Nanobody variants against a Pseudomonas DNA-binding protein

The target is a DNA-binding protein from Pseudomonas: MSKKITYEELMGLIAEAAVNHQQAETQRNSLRRELNALYKTYFTAYGHPYPNEPRKRIDPEDERFSGVLRFTDAAFQRWLAARYLTTSTKRKMRTLIQRLERSL

The starting nanobody, numbered sequentially rather than by an antibody scheme: DVQLVESGGGLVQPGGSLRLSCVASGFTVSKYVMGWVRQAPGKGLEWVSYISSRGITYYADSVEGRFAISRDNAKNTLYLQMNRLKPEDTAVYYCAKEYDDTKGSDQGPWQIAGQGTQVTVSS

Computed backbone of the complex, before any changes:
Amino acid sequence: MSKKITYEELMGLIAEAAVNHQQAETQRNSLRRELNALYKTYFTAYGHPYPNEPRKRIDPEDERFSGVLRFTDAAFQRWLAARYLTTSTKRKMRTLIQRLERSL
Amino acid sequence: DVQLVESGGGLVQPGGSLRLSCVASGFTVSKYVMGWVRQAPGKGLEWVSYISSRGITYYADSVEGRFAISRDNAKNTLYLQMNRLKPEDTAVYYCAKEYDDTKGSDQGPWQIAGQGTQVTVSS
Repeated sequence: MSKKITYEELMGLIAEAAVNHQQAETQRNSLRRELNALYKTYFTAYGHPYPNEPRKRIDPEDERFSGVLRFTDAAFQRWLAARYLTTSTKRKMRTLIQRLERSL
Repeated sequence: DVQLVESGGGLVQPGGSLRLSCVASGFTVSKYVMGWVRQAPGKGLEWVSYISSRGITYYADSVEGRFAISRDNAKNTLYLQMNRLKPEDTAVYYCAKEYDDTKGSDQGPWQIAGQGTQVTVSS
């Protein structure tokens, strides 16, 4: 397989990789929206620690953010795994496209 | 002030092993997503591996099964064990700090502050 593949087989692999990447990207974006909603939920319930700077970057060194970081940690880890999958599927798709370009 | 000091690179034959170290100061490594990125000659930056604050590890497909990321929180130090090295692993390796990025990219913003360490795999 890896040493000899027809054009049609390679195009099929590229199409599959593209669908897998699109699905991974959709999932990552959905989990990002969930994570952002959890930040909003927490700050609505407990207040932002810097009310005059509501867009201040959340800093793990800053103890005032420890509550929101604990509240959102599980969602953050799920999003991180989905981001990894998005990157991995994109790399696989790019490798297959490069293989096609070399065979033309 | 964030500082990252990479070491442990060198010249090695294919199939060999190296262990990279990254000593961090100015922040606590265990509170961030930490990782290794590399830059091969004439190429852009490529992520290699990262480890979450919970210790969950992720690897690029090209290194999975061969490389192992770890950290020593007491020494505020990140490691990359590299086994079964191949010529395509030749690059400058950088330790990187990442934070949550509200812009939602494929990779978070990697903060590289060190000089990197050269790994050369050649027969």

All structures and binding outcomes here are predicted by computer, and none is measured.

Round 1. Binder Y32 hydrogen-bonds to target D59 and rests on P60 and E61, while binder D100 forms a salt bridge with target R32, hydrogen-bonds to Y39 and touches F76. What does Y32S/D100S do? Prediction: Computed affinity falls sharply, and the starting design remains the incumbent, the best so far. The variant has no reliable placement on the target. Serine may be too short to keep these contacts, but the two substitutions cannot be judged separately.

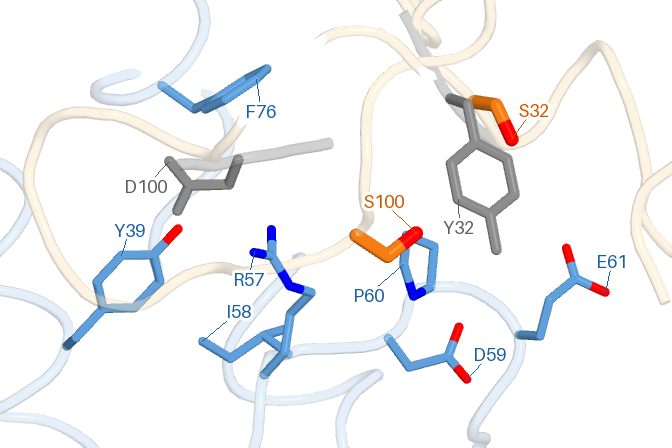
Y32S/D100S on the starting pose near target Y39, D59, P60, E61 and F76, with old side chains gray, new ones orange and target residues blue. These views use one predicted model apiece and draw its polar contacts as dashes; the text follows the consensus of the predictions, so the two can differ.

Round 2. Binder R54 lies against target D73 and Q77, forming a salt bridge with the aspartate. How does R54S fare? Prediction: It is disfavored by the calculation and set aside. Serine touches and hydrogen-bonds to target Q77 but no longer reaches D73, and a few contacts elsewhere lapse. A neutral hydrogen bond seems a poor trade for the charge pair.

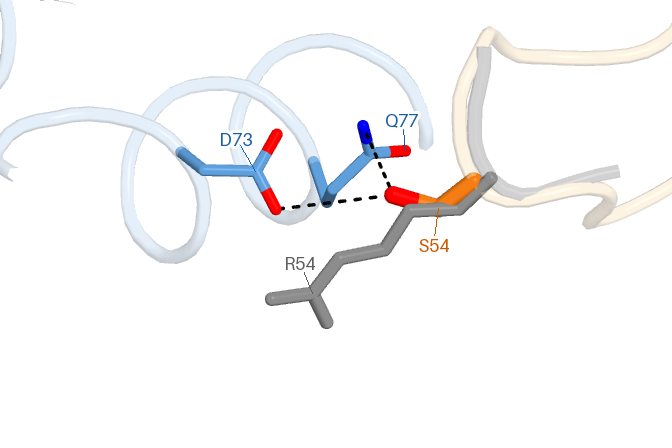
R54S beside target D73 and Q77.

Round 3. Binder D100 has two polar partners, target R32 and Y39, and also touches F76. What follows from D100Y? Prediction: The substitution is expected to boost binding, and the variant becomes the incumbent. Tyrosine gives up the polar links and settles against target I58, P60, L69 and F76. Covering this hydrophobic patch with a ring is probably worth more than the lost salt bridge.

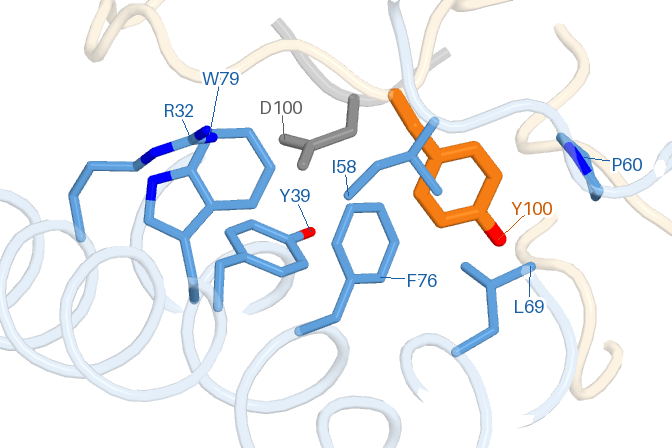
D100Y among target R32, Y39, I58, P60, L69 and F76.

Round 4. Binder Y58 lies against target L80, A81 and Y84, and binder D101 has a backbone hydrogen bond with target R32. What is the effect of Y58I/D101W? Prediction: The calculation strongly disfavors the pair, so the incumbent stays. No dependable structure of the complex emerges. Either the loss of a ring at binder position 58 or the added bulk at 101 could be responsible.

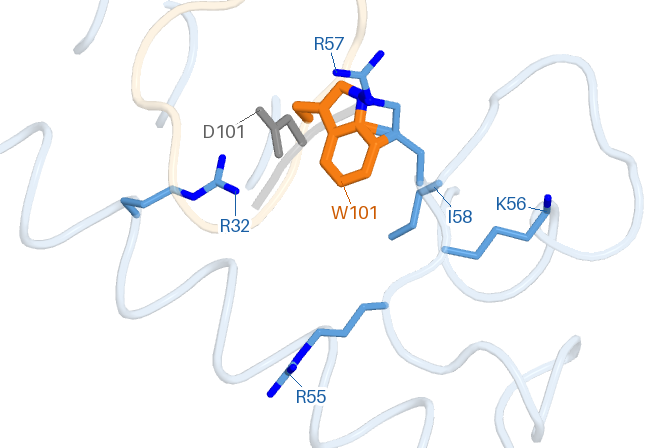
D101W near target R32, R55, K56, R57 and I58.

Round 5. In the incumbent, binder S53 hydrogen-bonds to target Q77, and binder D106 leans on target R28. Where does S53N/D106Y lead? Prediction: Modelled affinity rises, and both substitutions join D100Y in the incumbent. The asparagine hydrogen-bonds to both target D73 and Q77, whereas the tyrosine only grazes target R28, N29 and R83. Binder Y32 also gains a hydrogen bond to target E61. The extra bonds are a plausible cause, though neither substitution is tested alone.

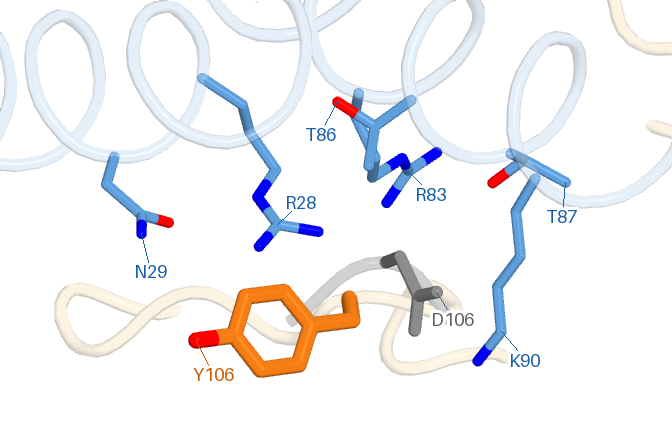
D106Y with target R28, N29, R83, T87 and K90.

Round 6. Binder Y32 now sits against target P60 and E61 and hydrogen-bonds to the glutamate. What happens with Y32K, which brings a positive charge to this acidic loop? Prediction: It is expected to diminish binding greatly and is dropped. The nanobody can no longer be placed with confidence. A complementary charge apparently cannot stand in for a flat ring against the target's proline.

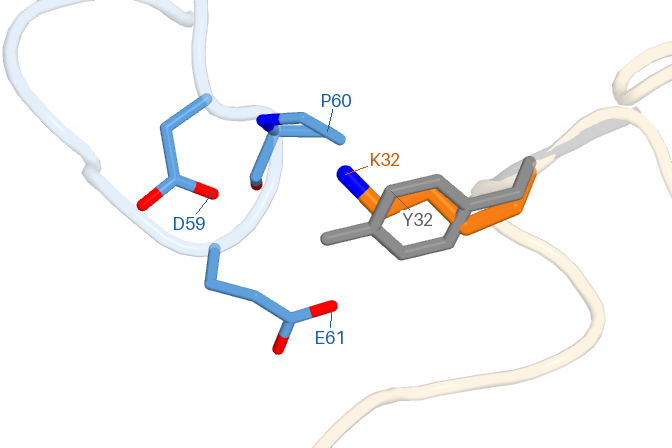
Y32K on the incumbent's pose, beside target D59, P60 and E61.

Round 7. Binder Y100 covers target I58, P60, L69 and F76, while binder Q107 just brushes target R83. How does Y100G/Q107S compare? Prediction: Computed affinity falls, and the incumbent is retained. The serine finds target W79, but the glycine makes only faint contact with target R57 and I58, and binder D101 loses its backbone bond with target R32. Uncovering the hydrophobic patch is the likely cost, although Q107S may contribute.

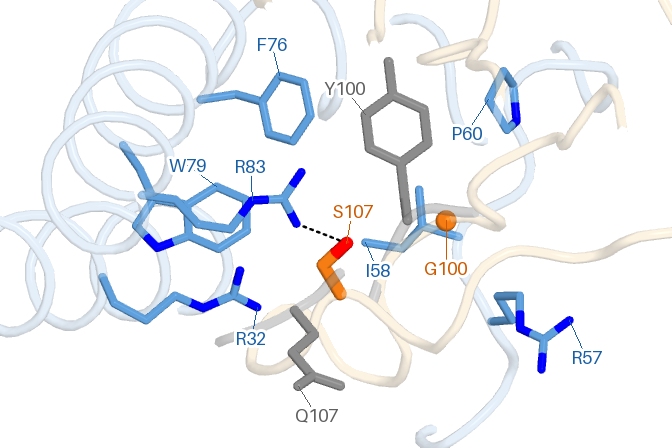
Y100G/Q107S amid target R57, I58, P60, F76, W79 and R83.

Round 8. Binder K31 and Y32 both touch target P60, and they engage target E61 through a salt bridge and a hydrogen bond, respectively. What comes of K31I/Y32I? Prediction: The pair is heavily disfavored by the calculation and is not kept. The nanobody adopts a different pose, in which neither isoleucine holds a lasting contact. Hydrophobicity alone seems insufficient for a loop that also offers polar partners.

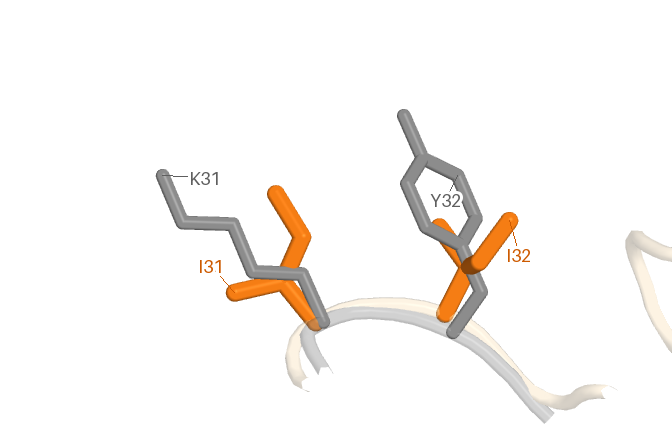
K31I/Y32I, with the incumbent overlaid on the variant and only binder residues in view.

Round 9. Binder Y99 rests against target R57. Does Y99D, offering that arginine an opposite charge, alter the picture? Prediction: Modelled affinity is about the same, and the incumbent keeps its tyrosine. The aspartate makes no persistent contact with the target. Since the ring can go at no evident cost, its contact probably contributes little.

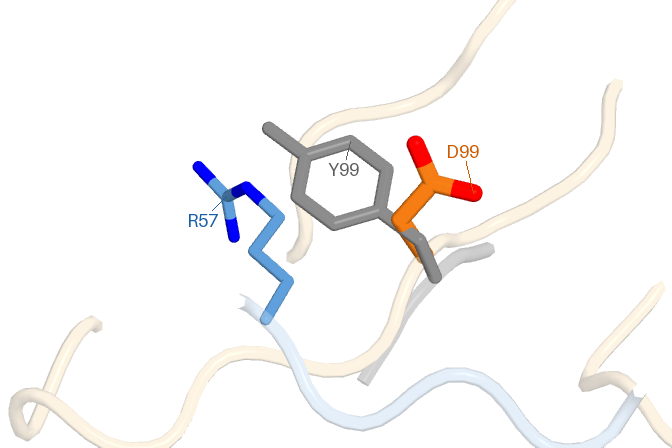
Y99D next to target R57.

Round 10. Binder D101 shares a backbone hydrogen bond with target R32. What does D101W do by itself? Prediction: It is expected to diminish binding, so the aspartate stays. The backbone bond is now with target Y39, while binder Y100 loses touch with target I58 and binder T102 with target Y39. The bulky indole appears to unsettle its neighbors in the loop.

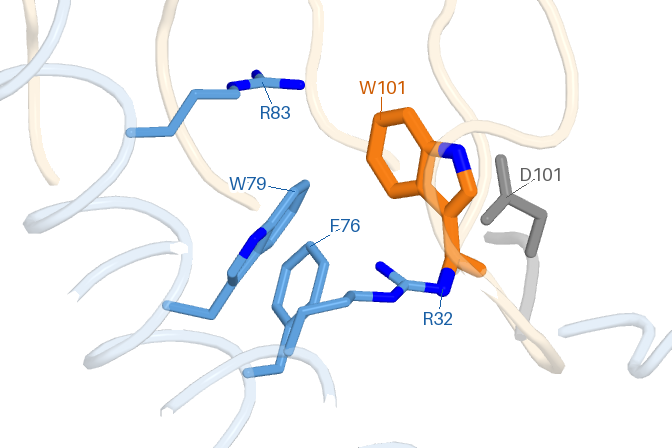
D101W with target R32, F76, W79 and R83.

Round 11. Binder Y100 spans target I58, P60, L69 and F76, and binder G108 scarcely reaches target R83. What is the result of Y100V/G108E? Prediction: The calculation disfavors it, leaving the incumbent in place. Valine retains only target I58, the glutamate finds no regular partner, and binder Y32 loses its hydrogen bond to target E61. A small hydrophobic side chain probably covers too little of the patch, though the effect of G108E is not separated out.

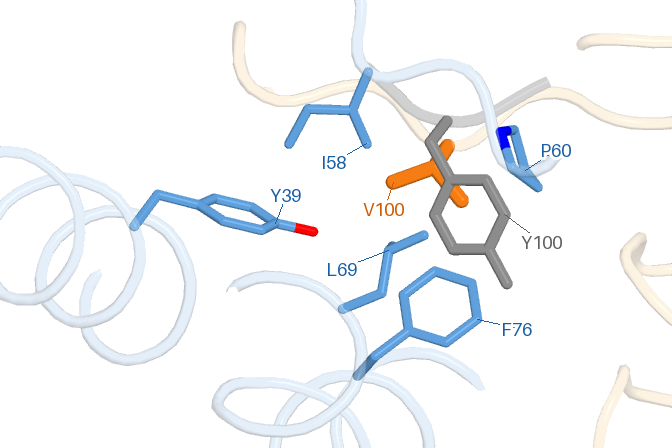
Y100V among target Y39, I58, P60, L69 and F76.

Round 12. Binder E98 forms a salt bridge with target R83. How does E98Q, similar in shape but uncharged, perform? Prediction: Computed affinity falls steeply, and the variant is discarded. The nanobody sits differently on the target, and the glutamine has no stable contact. Because size hardly changes, the result suggests that the charge pair helps fix the binder's orientation.

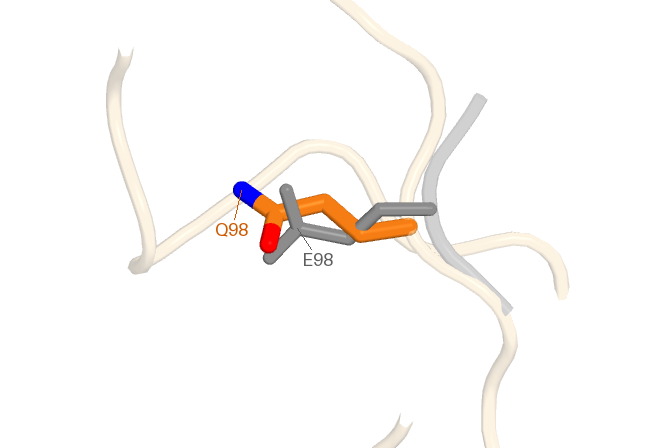
E98Q, with the incumbent superimposed on the variant and only binder residues drawn.

Round 13. Binder P109 has no consistent contact with the target. Does P109E make a difference? Prediction: It is favored by the calculation and is carried forward with S53N/D100Y/D106Y. The glutamate forms a salt bridge with target R57, as binder D101 now does too. Binder Y106 gains a hydrogen bond to target R33 and a backbone bond with W79, while binder Y32 loses its bond to target E61. The gain may reflect the new charge pair, a loop freed of proline's constraint, or both.

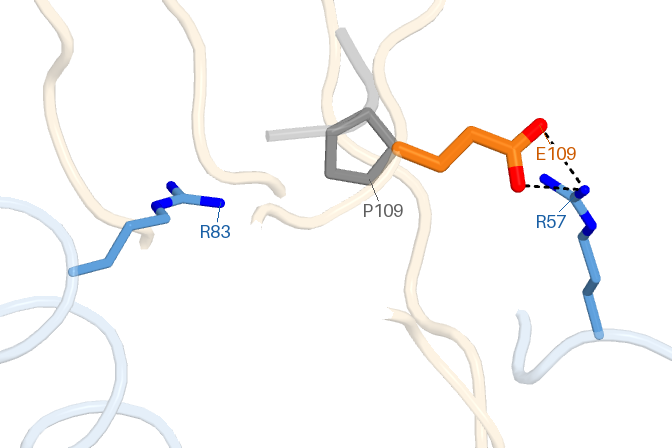
P109E near target R57 and R83.

Round 14. Binder Y32 now hydrogen-bonds to target D59 and rests on P60, and binder S52 hydrogen-bonds to target Q77. What does Y32W/S52V bring? Prediction: Modelled binding is essentially unchanged, and neither substitution is adopted. Tryptophan keeps the contact with target P60 and hydrogen-bonds to E61. Valine meets target L80, and binder N53 loses its bond to target D73. Another aromatic ring seems acceptable at binder position 32, although the two substitutions could be offsetting each other.

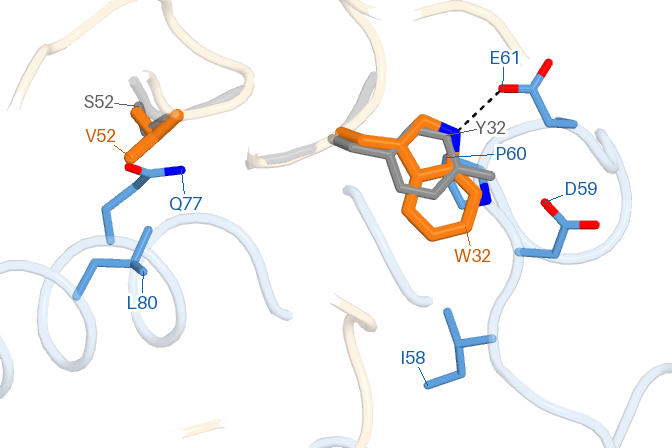
Y32W/S52V with target D59, P60, E61, Q77 and L80.

Round 15. Binder D101 has both a backbone hydrogen bond with target R32 and a salt bridge with R57. How does the design respond to D101Q? Prediction: Computed affinity stays roughly level, and the incumbent stands. Glutamine preserves the backbone bond but not the salt bridge. That bridge may be dispensable, or it may be offset by new contacts of binder Y58 with target L80 and binder E64 with target Y84.

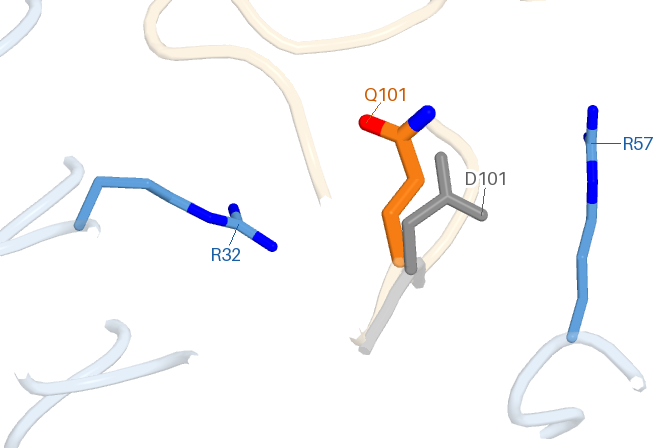
D101Q beside target R32 and R57.

Round 16. Binder Y50 lightly touches target L80, R83 and Y84, while binder Y58 lies against target A81 and Y84. What about Y50R/Y58F? Prediction: The pair is expected to diminish binding severely and is left behind. Phenylalanine still meets target L80, A81 and Y84, but the new arginine sits close to target R83, and binder Y106 and Q107 lose hydrogen bonds to the target. Repulsion between the arginines is a reasonable explanation, though a cost from Y58F cannot be excluded.

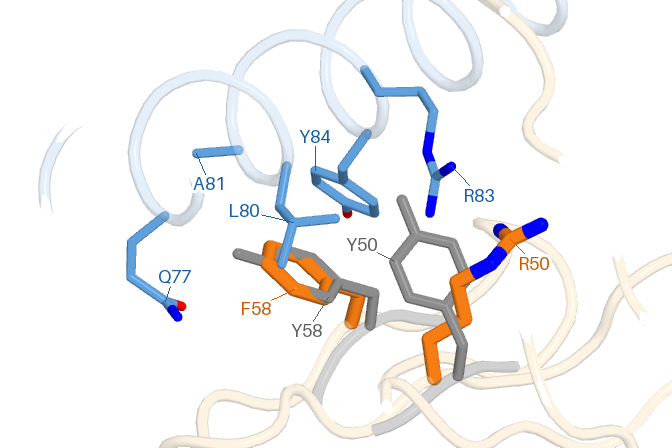
Y50R/Y58F along target Q77, L80, A81, R83 and Y84.

Round 17. Binder Y32 engages target D59 and P60, and binder Y58 contacts target A81 and Y84. How does Y32I/Y58E turn out? Prediction: The calculation disfavors it by a wide margin, and the incumbent holds. The modelled complex is too uncertain for its contacts to be read. Removing rings from two separate parts of the interface may be the cause, in line with earlier variants lacking either one.

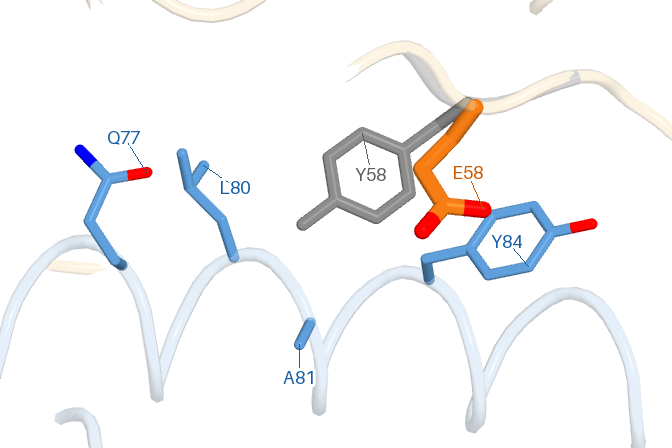
Y58E on the incumbent's pose, near target Q77, L80, A81 and Y84.

Round 18. Binder T102 nestles against target Y39 and I58. What does T102V, which swaps a hydroxyl for a methyl group, do? Prediction: Modelled affinity falls, so threonine is kept. Valine still touches target I58 but loses Y39. The two side chains are nearly the same size, which suggests that this spot prefers some polarity.

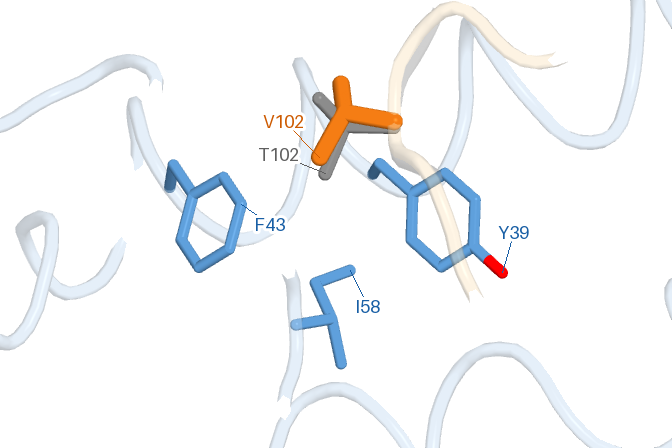
T102V with target Y39, F43 and I58.

Round 19. Binder Y58 rests on target A81 and Y84. What is the effect of Y58I alone? Prediction: Computed affinity falls a long way, and the incumbent is unchanged. Isoleucine reaches only target Y84, and binder N53 loses its hydrogen bond to target D73. A broad ring probably fits this helix face better than a branched chain, though these modest contact changes do not fully explain so large a drop.

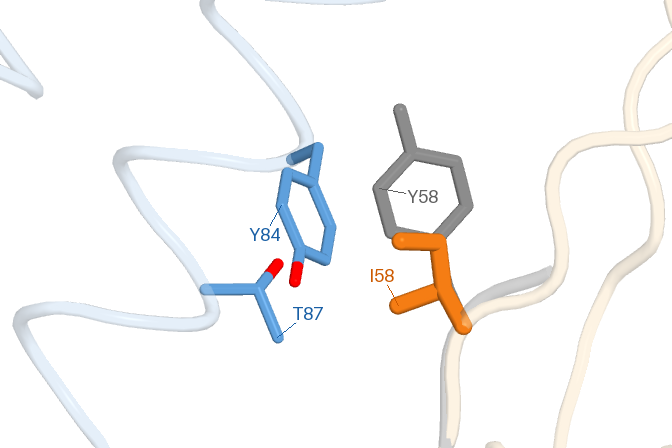
Y58I near target Y84 and T87, with the incumbent overlaid on the variant.

The best design overall is the incumbent from round 13, carrying S53N/D100Y/D106Y/P109E. Its predicted binding is far better than that of the start, and its interface is modelled with confidence.

Its sequence: DVQLVESGGGLVQPGGSLRLSCVASGFTVSKYVMGWVRQAPGKGLEWVSYISNRGITYYADSVEGRFAISRDNAKNTLYLQMNRLKPEDTAVYYCAKEYYDTKGSYQGEWQIAGQGTQVTVSS

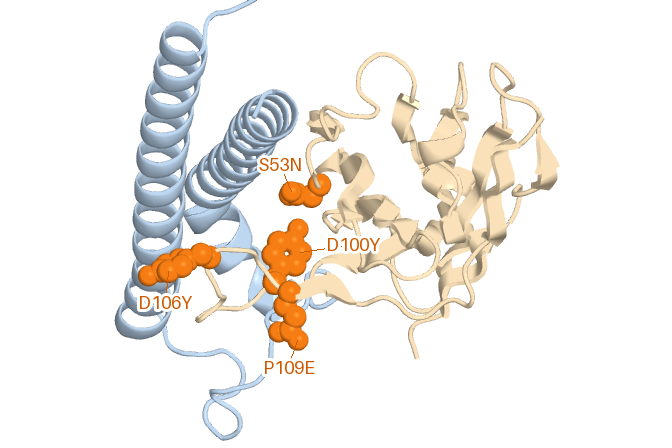
The final complex, with the target pale blue, the binder pale orange and side chains that differ from the start as orange spheres.

Against this target, the predictions favor aromatic side chains at three binder positions. Tyrosine at 100 covers the hydrophobic patch of target I58, P60, L69 and F76. Tyrosine at 32, or possibly tryptophan, rests on target P60 while hydrogen-bonding to an adjacent acidic residue. Tyrosine at 58 lies along the helix at target A81 and Y84.

Around these rings, the calculation favors matched charges: binder E98 with target R83 above all, then binder R54 with target D73 and binder E109 with target R57. It also prefers threonine to valine at binder position 102. Binder N53 and Y106 add hydrogen bonds in the final model, but are supported only as a pair. There is more latitude at binder position 99, which accepts aspartate, and at 101, which accepts glutamine.

The predictions argue against non-aromatic residues at binder positions 32 and 58, small ones at 100, tryptophan at 101 and removing the charge at 54 or 98. More tentatively, they also disfavor placing a positive charge beside target R83.